# Nanobody substitutions against an Acinetobacter polymer-forming cytoskeletal protein

Target, Acinetobacter polymer-forming cytoskeletal protein (possibly one domain): MLNIENNLIIHEKIDQDVTILKGGFLTLHGQITRNLYIQAGGTAVIHGMVVENLYIDPQGTAIVNGMVCKDVLNKGSFSATGMVCGNVINLSKD

Starting nanobody, numbered sequentially: EVQLVESGGGLVQPGGSLRLSCAASGRLSNIQFMAWFRQAPGQEREFVAGIFLKDGSKLYADSVRGRFTNSRDNSKNTLYLQMNSLRAEDTAVYYCAALEFKEDVDIGKYDFYPYWGQGTLVTVSS

All structures and effects here came from a prediction model and may not match real binding.

## Round 1: Gln32 to His, Phe52 to Ile, Val105 to Leu

The starting nanobody was the first parent sequence. Its Gln32 (CDR1) grazed the target's Asn6, Phe52 (CDR2) rested on Leu2 and Leu8, and Val105 (CDR3) made backbone hydrogen bonds with Asn7 and Ile9. Throughout, residues numbered below 20 are the target's and the rest the nanobody's.

Predicted affinity was much lower, so the parent sequence stayed. The variant could not be placed reliably, leaving the cause unknown.

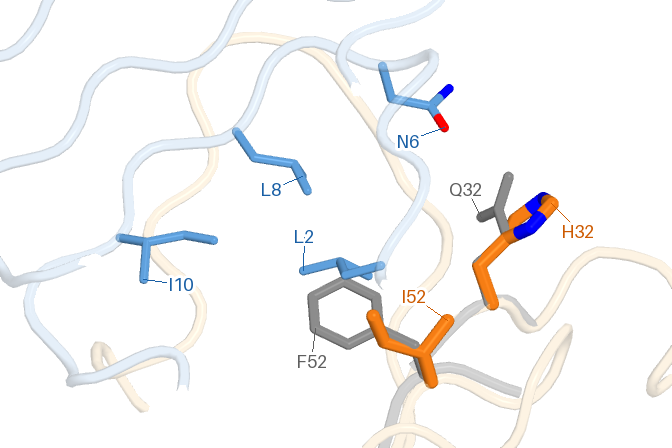
Phe52 to Ile and Gln32 to His overlaid on the parent pose near Leu2, Asn6 and Leu8, with old side chains gray, new ones orange and target residues blue. Only one of the repeated predictions is pictured each time, with dashes for its possible hydrogen bonds; the description keeps to bonds found in a majority of the models.

## Round 2: Phe52 to Leu, Asp104 to Val, Val105 to Ala

Phe52 covered the two target leucines, while in CDR3 Asp104 hydrogen-bonded to Asn7 and Val105 paired with the target backbone.

Computed binding went down sharply, and the variant was dropped. Ala105 kept the pairing and Val104 lay against Asn7 and Ile9, but Leu52 only brushed Leu2 and Asn3. Asp55 also left Leu2, and Leu59 left Ile14, suggesting weaker hydrophobic coverage by CDR2.

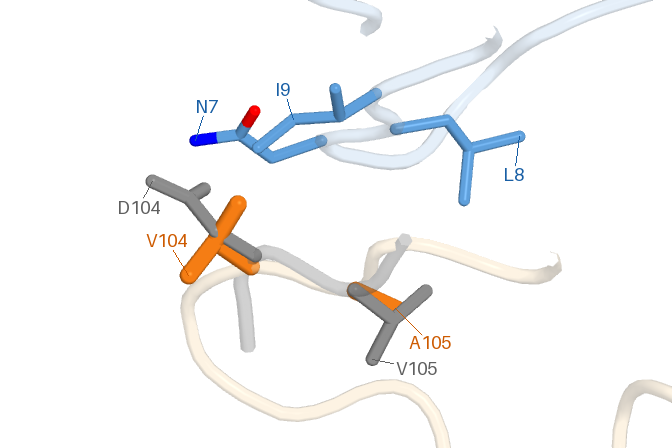
Val105 to Ala and Asp104 to Val beside Asn7, Leu8 and Ile9.

## Round 3: Lys54 to Ser, Asp55 to Asn, Leu59 to Lys, Asp106 to Asn

In CDR2, Lys54 formed a salt bridge with Glu5, Asp55 touched Leu2 and hydrogen-bonded to the Asn3 backbone, and Leu59 met Ile14. Asp106 lay on Ile9 and hydrogen-bonded to His11, near the like-charged Glu12.

These substitutions were predicted to destabilize the complex greatly and were discarded. No dependable pose emerged, though a charge beside the nonpolar Ile14 may have been costly.

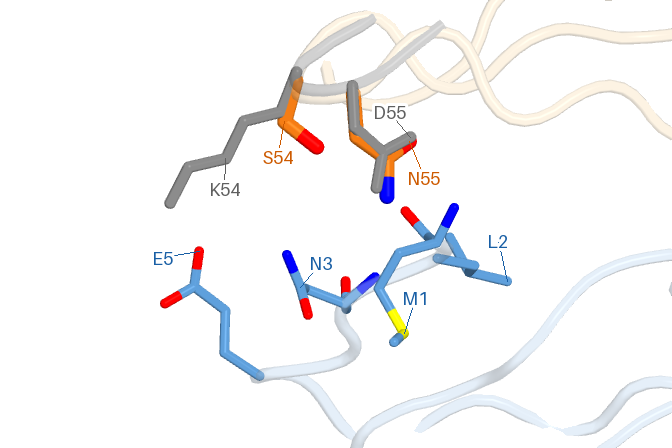
Asp55 to Asn and Lys54 to Ser overlaid on the parent pose near Leu2, Asn3 and Glu5.

## Round 4: Ser57 to Asn, Lys58 to Trp, Leu59 to Trp

Ser57 touched Leu2 and hydrogen-bonded to Gln16, Lys58 skimmed Gln16, and Leu59 sat against Ile14.

The parent sequence remained, as predicted affinity was far lower. The binding mode was uncertain; adjacent tryptophans may have been too bulky.

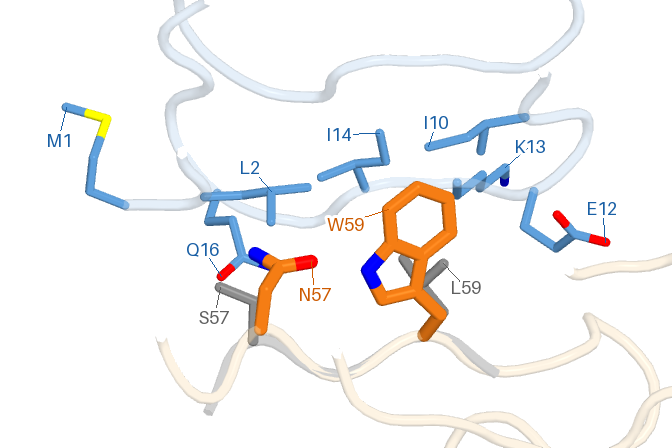
Leu59 to Trp and Ser57 to Asn overlaid on the parent pose near Leu2, Ile14 and Gln16.

## Round 5: Phe52 to Ala, Ser57 to Arg, Asp104 to Glu

Phe52 and Ser57 shared Leu2, and Asp104 hydrogen-bonded to Asn7.

Computed binding fell steeply, and nothing was kept. There was no trustworthy pose, but alanine plausibly left the target leucines uncovered.

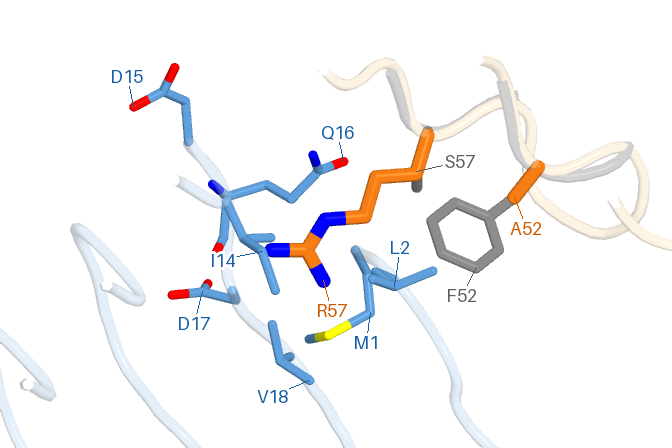
Ser57 to Arg and Phe52 to Ala overlaid on the parent pose near Leu2, Ile14 and Gln16.

## Round 6: Asp55 to Glu, Asp104 to Glu, Gly108 to Ser

Asp55 contacted Leu2 and the Asn3 backbone, Asp104 bonded to Asn7, and Gly108 in CDR3 grazed Glu12.

Predicted affinity was higher, and this variant became the parent sequence. Glu55 stayed on Leu2, Glu104 lay along Asn7 and Ile9, Ser108 brushed His11 and Glu12, and Leu59 gained Glu12. The aspartates' hydrogen bonds and the Lys54 salt bridge disappeared. Glutamate's extra methylene may have added useful surface contact, although no substitution was isolated.

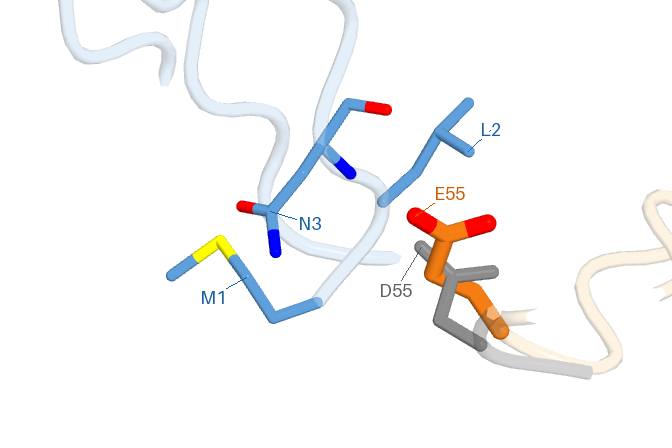
Asp55 to Glu beside Met1, Leu2 and Asn3.

## Round 7: Glu55 to Ser, Leu59 to Tyr, Glu104 to Ser

Glu55 rested on Leu2, Leu59 on Glu12 and Ile14, and Glu104 on Asn7 and Ile9.

The set was predicted to destabilize the complex severely and was dropped. Placement was unreliable; the short serines perhaps gave up contacts the glutamates had made.

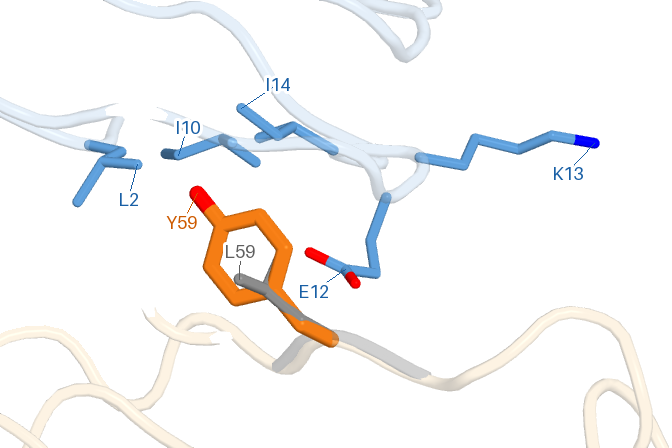
Leu59 to Tyr overlaid on the parent pose near Ile10, Glu12 and Ile14.

## Round 8: Phe52 to Leu, Phe101 to Tyr, Glu103 to Asp, Ile107 to Thr

Phe52 covered Leu2 and Leu8. In CDR3, Phe101 lay on Asn6 and Leu8, Glu103 skimmed Asn7, and Ile107 touched Ile10 while pairing with the Ile9 backbone.

Computed binding went far down, leaving the parent sequence unchanged. Leu52 and Tyr101 both lost Leu8, Thr107 lost Ile10, and Leu59 lost Ile14. The Lys54 salt bridge returned, and Gln32 and the Lys102 backbone hydrogen-bonded to Asn6, but these apparently could not replace the hydrophobic contacts.

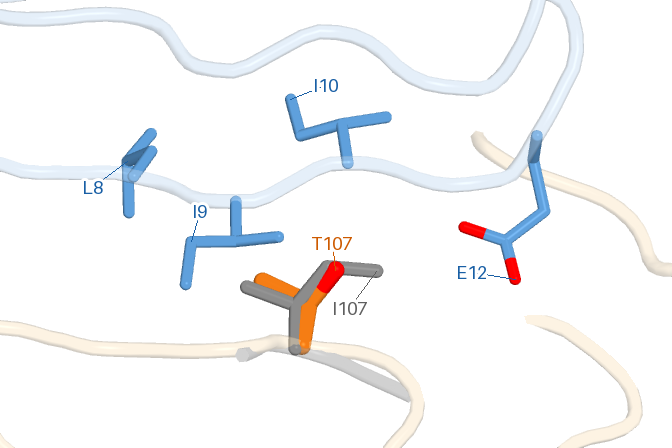
Ile107 to Thr beside Leu8, Ile9, Ile10 and Glu12.

## Round 9: Phe52 to Trp, Leu59 to Ser, Asp106 to Glu

Phe52 and Leu59 covered Leu2, Leu8 and Ile14, while Asp106 contacted Ile9 and His11.

With predicted affinity much lower, the variant was set aside. It had no credible pose, though the CDR2 substitutions may have spoiled the fit to the nonpolar surface.

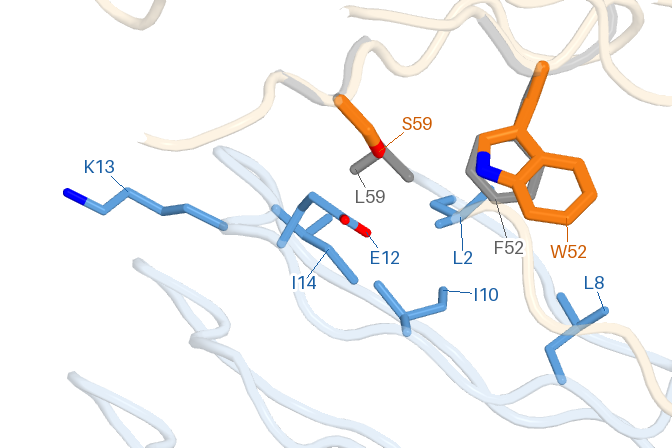
Phe52 to Trp and Leu59 to Ser overlaid on the parent pose near Leu2, Leu8 and Ile14.

## Round 10: Ser57 to Gln, Lys58 to Tyr, Asp106 to His, Ser108 to Tyr

Ser57 hydrogen-bonded to Gln16 and Asp106 to His11. Lys58 lightly touched Lys13, and Ser108 grazed His11 and Glu12.

Computed binding dropped greatly, and none was retained. Gln57 reached Ile14 and the Asp15 backbone, and Tyr108 hydrogen-bonded to the His11 backbone and Glu12, but His106 made no lasting contact. The nanobody shifted, loosening Leu59 from Ile14 and the framework's Phe47 and Arg65 from Glu12 and Lys13. The larger side chains may have displaced it.

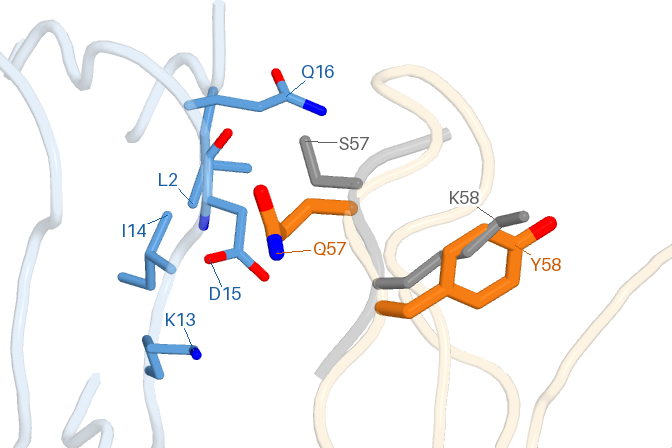
Ser57 to Gln and Lys58 to Tyr near Lys13, Ile14, Asp15 and Gln16.

## Round 11: Glu55 to Val, Leu59 to Phe, Phe101 to Val

Glu55 touched Leu2, Leu59 met Glu12 and Ile14, and Phe101 lay on Asn6 and Leu8.

A large destabilization of the complex was predicted, so the parent sequence stood. The pose was unresolved; valine may have been too short to reach Leu8.

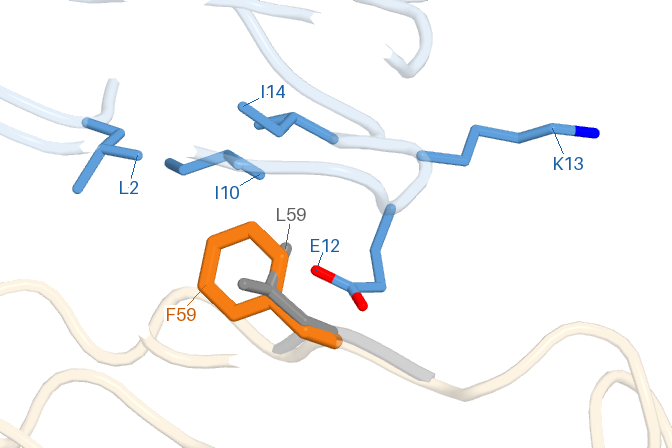
Leu59 to Phe overlaid on the parent pose near Ile10, Glu12 and Ile14.

## Round 12: Glu55 to Asn, Gly56 to Asp, Lys58 to Thr

Glu55 leaned on Leu2, Gly56 had no persistent contact, and Lys58 skimmed Lys13.

Predicted affinity was far lower, and the variant was discarded. Asn55 only brushed Met1, Leu2 and Asn3, Asp56 stayed clear of the target, and Thr58 grazed Gln16. Leu59 traded Glu12 for Ile10, and the Lys54 salt bridge re-formed. Less contact with Leu2, or losing a flexible glycine, may have been responsible.

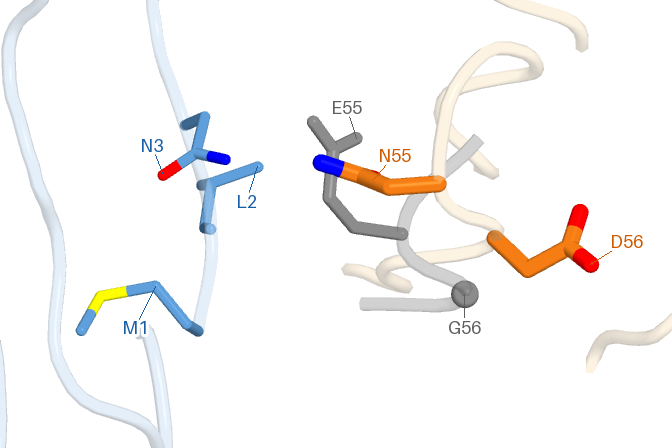
Glu55 to Asn and Gly56 to Asp beside Met1, Leu2 and Asn3.

## Round 13: Glu55 to Arg, Leu59 to Asn, Val105 to Ile

Glu55 contacted Leu2, Leu59 contacted Glu12 and Ile14, and Val105 paired with the Asn7 and Ile9 backbone.

Computed binding went down heavily, and the parent sequence was kept. No reliable pose was available to explain why.

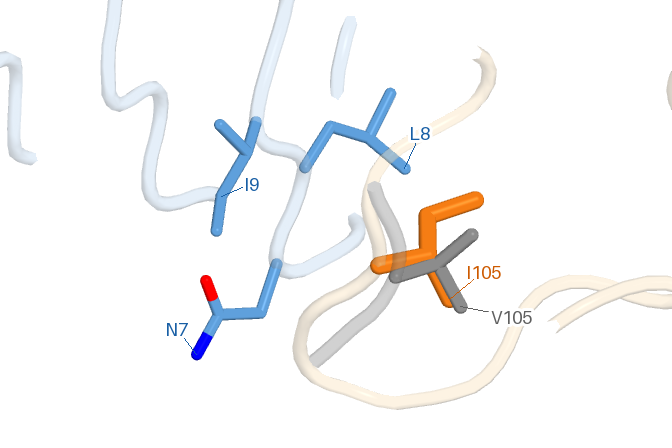
Val105 to Ile overlaid on the parent pose near Asn7, Leu8 and Ile9.

## Round 14: Leu59 to Ala, Glu104 to Arg, Ile107 to Leu

Leu59 touched Glu12 and Ile14, Glu104 lay along Asn7 and Ile9, and Ile107 contacted Ile9 and Ile10.

The combination was predicted to destabilize the complex strongly and was dropped. Arg104 and Leu107 preserved their contacts, but Ala59 lost Ile14. The nanobody moved, breaking Arg65's salt bridge with Asp15, perhaps because alanine could not support that end of the interface.

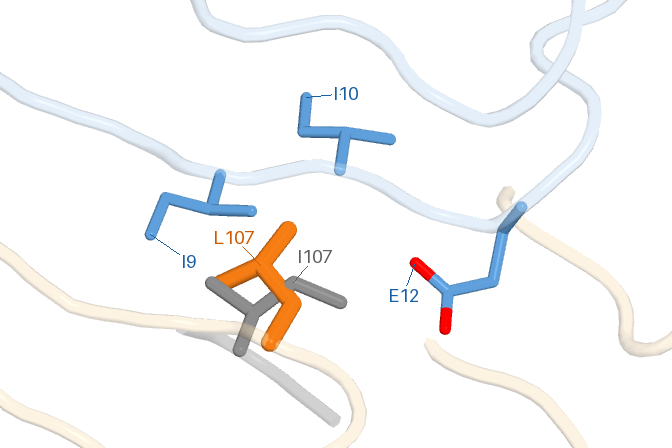
Ile107 to Leu beside Ile9, Ile10 and Glu12.

## Round 15: Phe101 to Tyr, Glu104 to Leu, Asp106 to Leu

Phe101 lay on Asn6 and Leu8. Glu104 and Asp106 both touched Ile9, with Asp106 also hydrogen-bonded to His11.

The parent sequence stayed, since predicted affinity was much lower. Both leucines touched Ile9, but the His11 bond vanished and Tyr101 left Leu8. Gln32 moved onto Leu8 and, with the Lys102 backbone, bonded to Asn6, which apparently did not compensate.

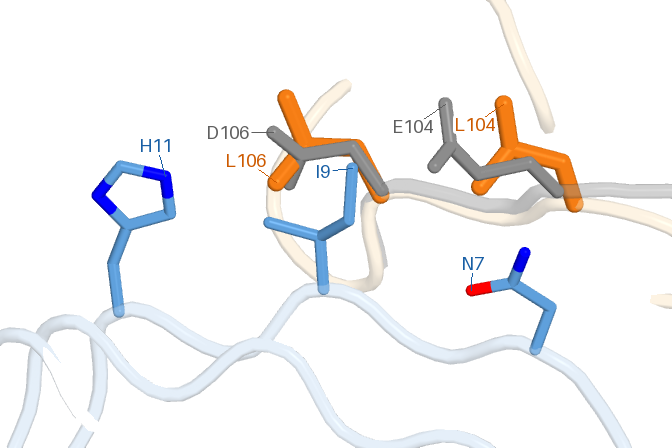
Glu104 to Leu and Asp106 to Leu beside Asn7, Ile9 and His11.

## Round 16: Ser57 to Val, Glu103 to Gly, Asp106 to Glu, Pro114 to Asp

Ser57 touched Leu2 and bonded to Gln16, Glu103 skimmed Asn7, and Asp106 contacted Ile9 and His11. Pro114 in CDR3 had no lasting contact.

Computed binding went up, making this the new parent sequence. Val57 rested on Leu2 and Gln16, Glu106 lay against Ile9 and His11 while keeping the hydrogen bond, and Ser108 gained a hydrogen bond to Glu12. Gly103 still grazed Asn7, and Asp114 stayed clear. Modestly larger contact surfaces may have helped, though credit belonged to the set.

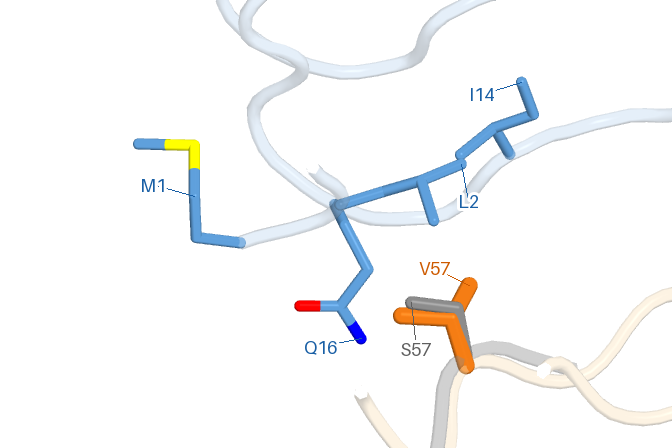
Ser57 to Val near Leu2, Ile14 and Gln16.

## Round 17: Leu59 to Phe, Phe101 to Ile, Gly103 to Ile, Glu104 to Ala

Leu59 met Glu12 and Ile14, Phe101 covered Asn6 and Leu8, Gly103 grazed Asn7, and Glu104 spanned Asn7 and Ile9.

Predicted affinity was far lower, and the variant was not kept. Phe59 touched Ile10 and Ile14, and Ile103 paired with the Asn7 backbone, but Ile101 disengaged and Ala104 lost Ile9. Those losses probably outweighed a restored Lys54 salt bridge and new hydrogen bonds to Asn6.

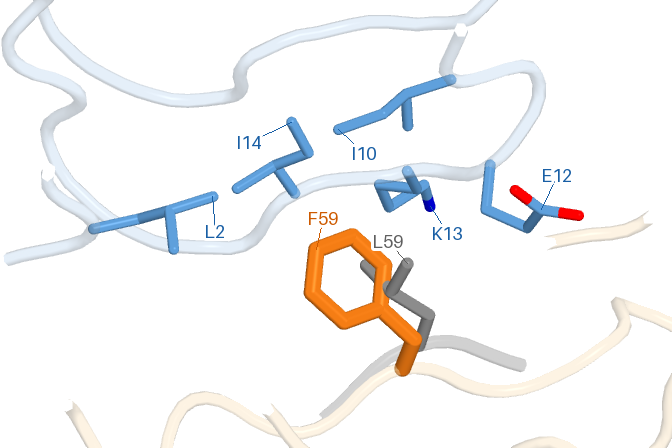
Leu59 to Phe near Ile10, Glu12 and Ile14.

## The final design

The best design came from round 16 and carried Asp55 to Glu, Ser57 to Val, Glu103 to Gly, Asp104 to Glu, Asp106 to Glu, Gly108 to Ser and Pro114 to Asp. Its interface was modelled confidently, with predicted affinity much higher than at the start.

Final nanobody: EVQLVESGGGLVQPGGSLRLSCAASGRLSNIQFMAWFRQAPGQEREFVAGIFLKEGVKLYADSVRGRFTNSRDNSKNTLYLQMNSLRAEDTAVYYCAALEFKGEVEISKYDFYDYWGQGTLVTVSS

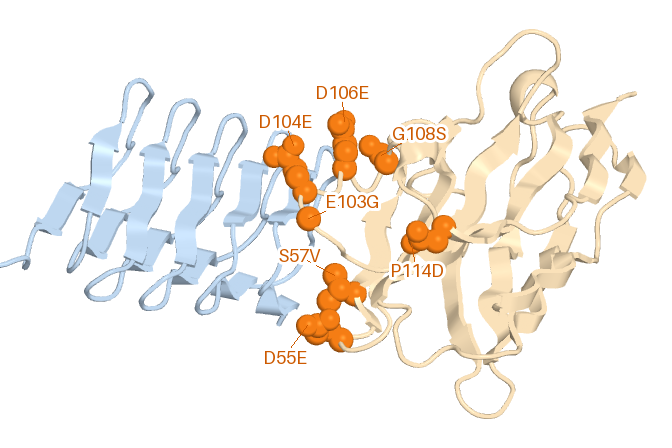
The final complex, with the target pale blue, the nanobody pale orange and side chains differing from the start as orange spheres.

## What the target wants from a binder

The predictions favored nonpolar coverage of the target's Leu2, Leu8 and Ile14 by Phe52, Val57, Leu59 and Phe101. They also favored backbone pairing of Val105 and Ile107 with the Asn7 to Ile9 strand. Glutamates suited the surrounding positions: 55 by Leu2 and the Asn3 backbone, 104 along Asn7 and Ile9, and 106 at His11. Ser108 and Phe47 met Glu12, and Arg65 bridged to Asp15.

The predictions argued against replacing Phe52, Leu59 or Phe101, even conservatively, and against trading hydrophobic contact for bonds to Glu5 or Asn6. Because substitutions always came in groups, these preferences remained inferences: Glu104 and Glu106 each also appeared in a variant with far lower predicted affinity.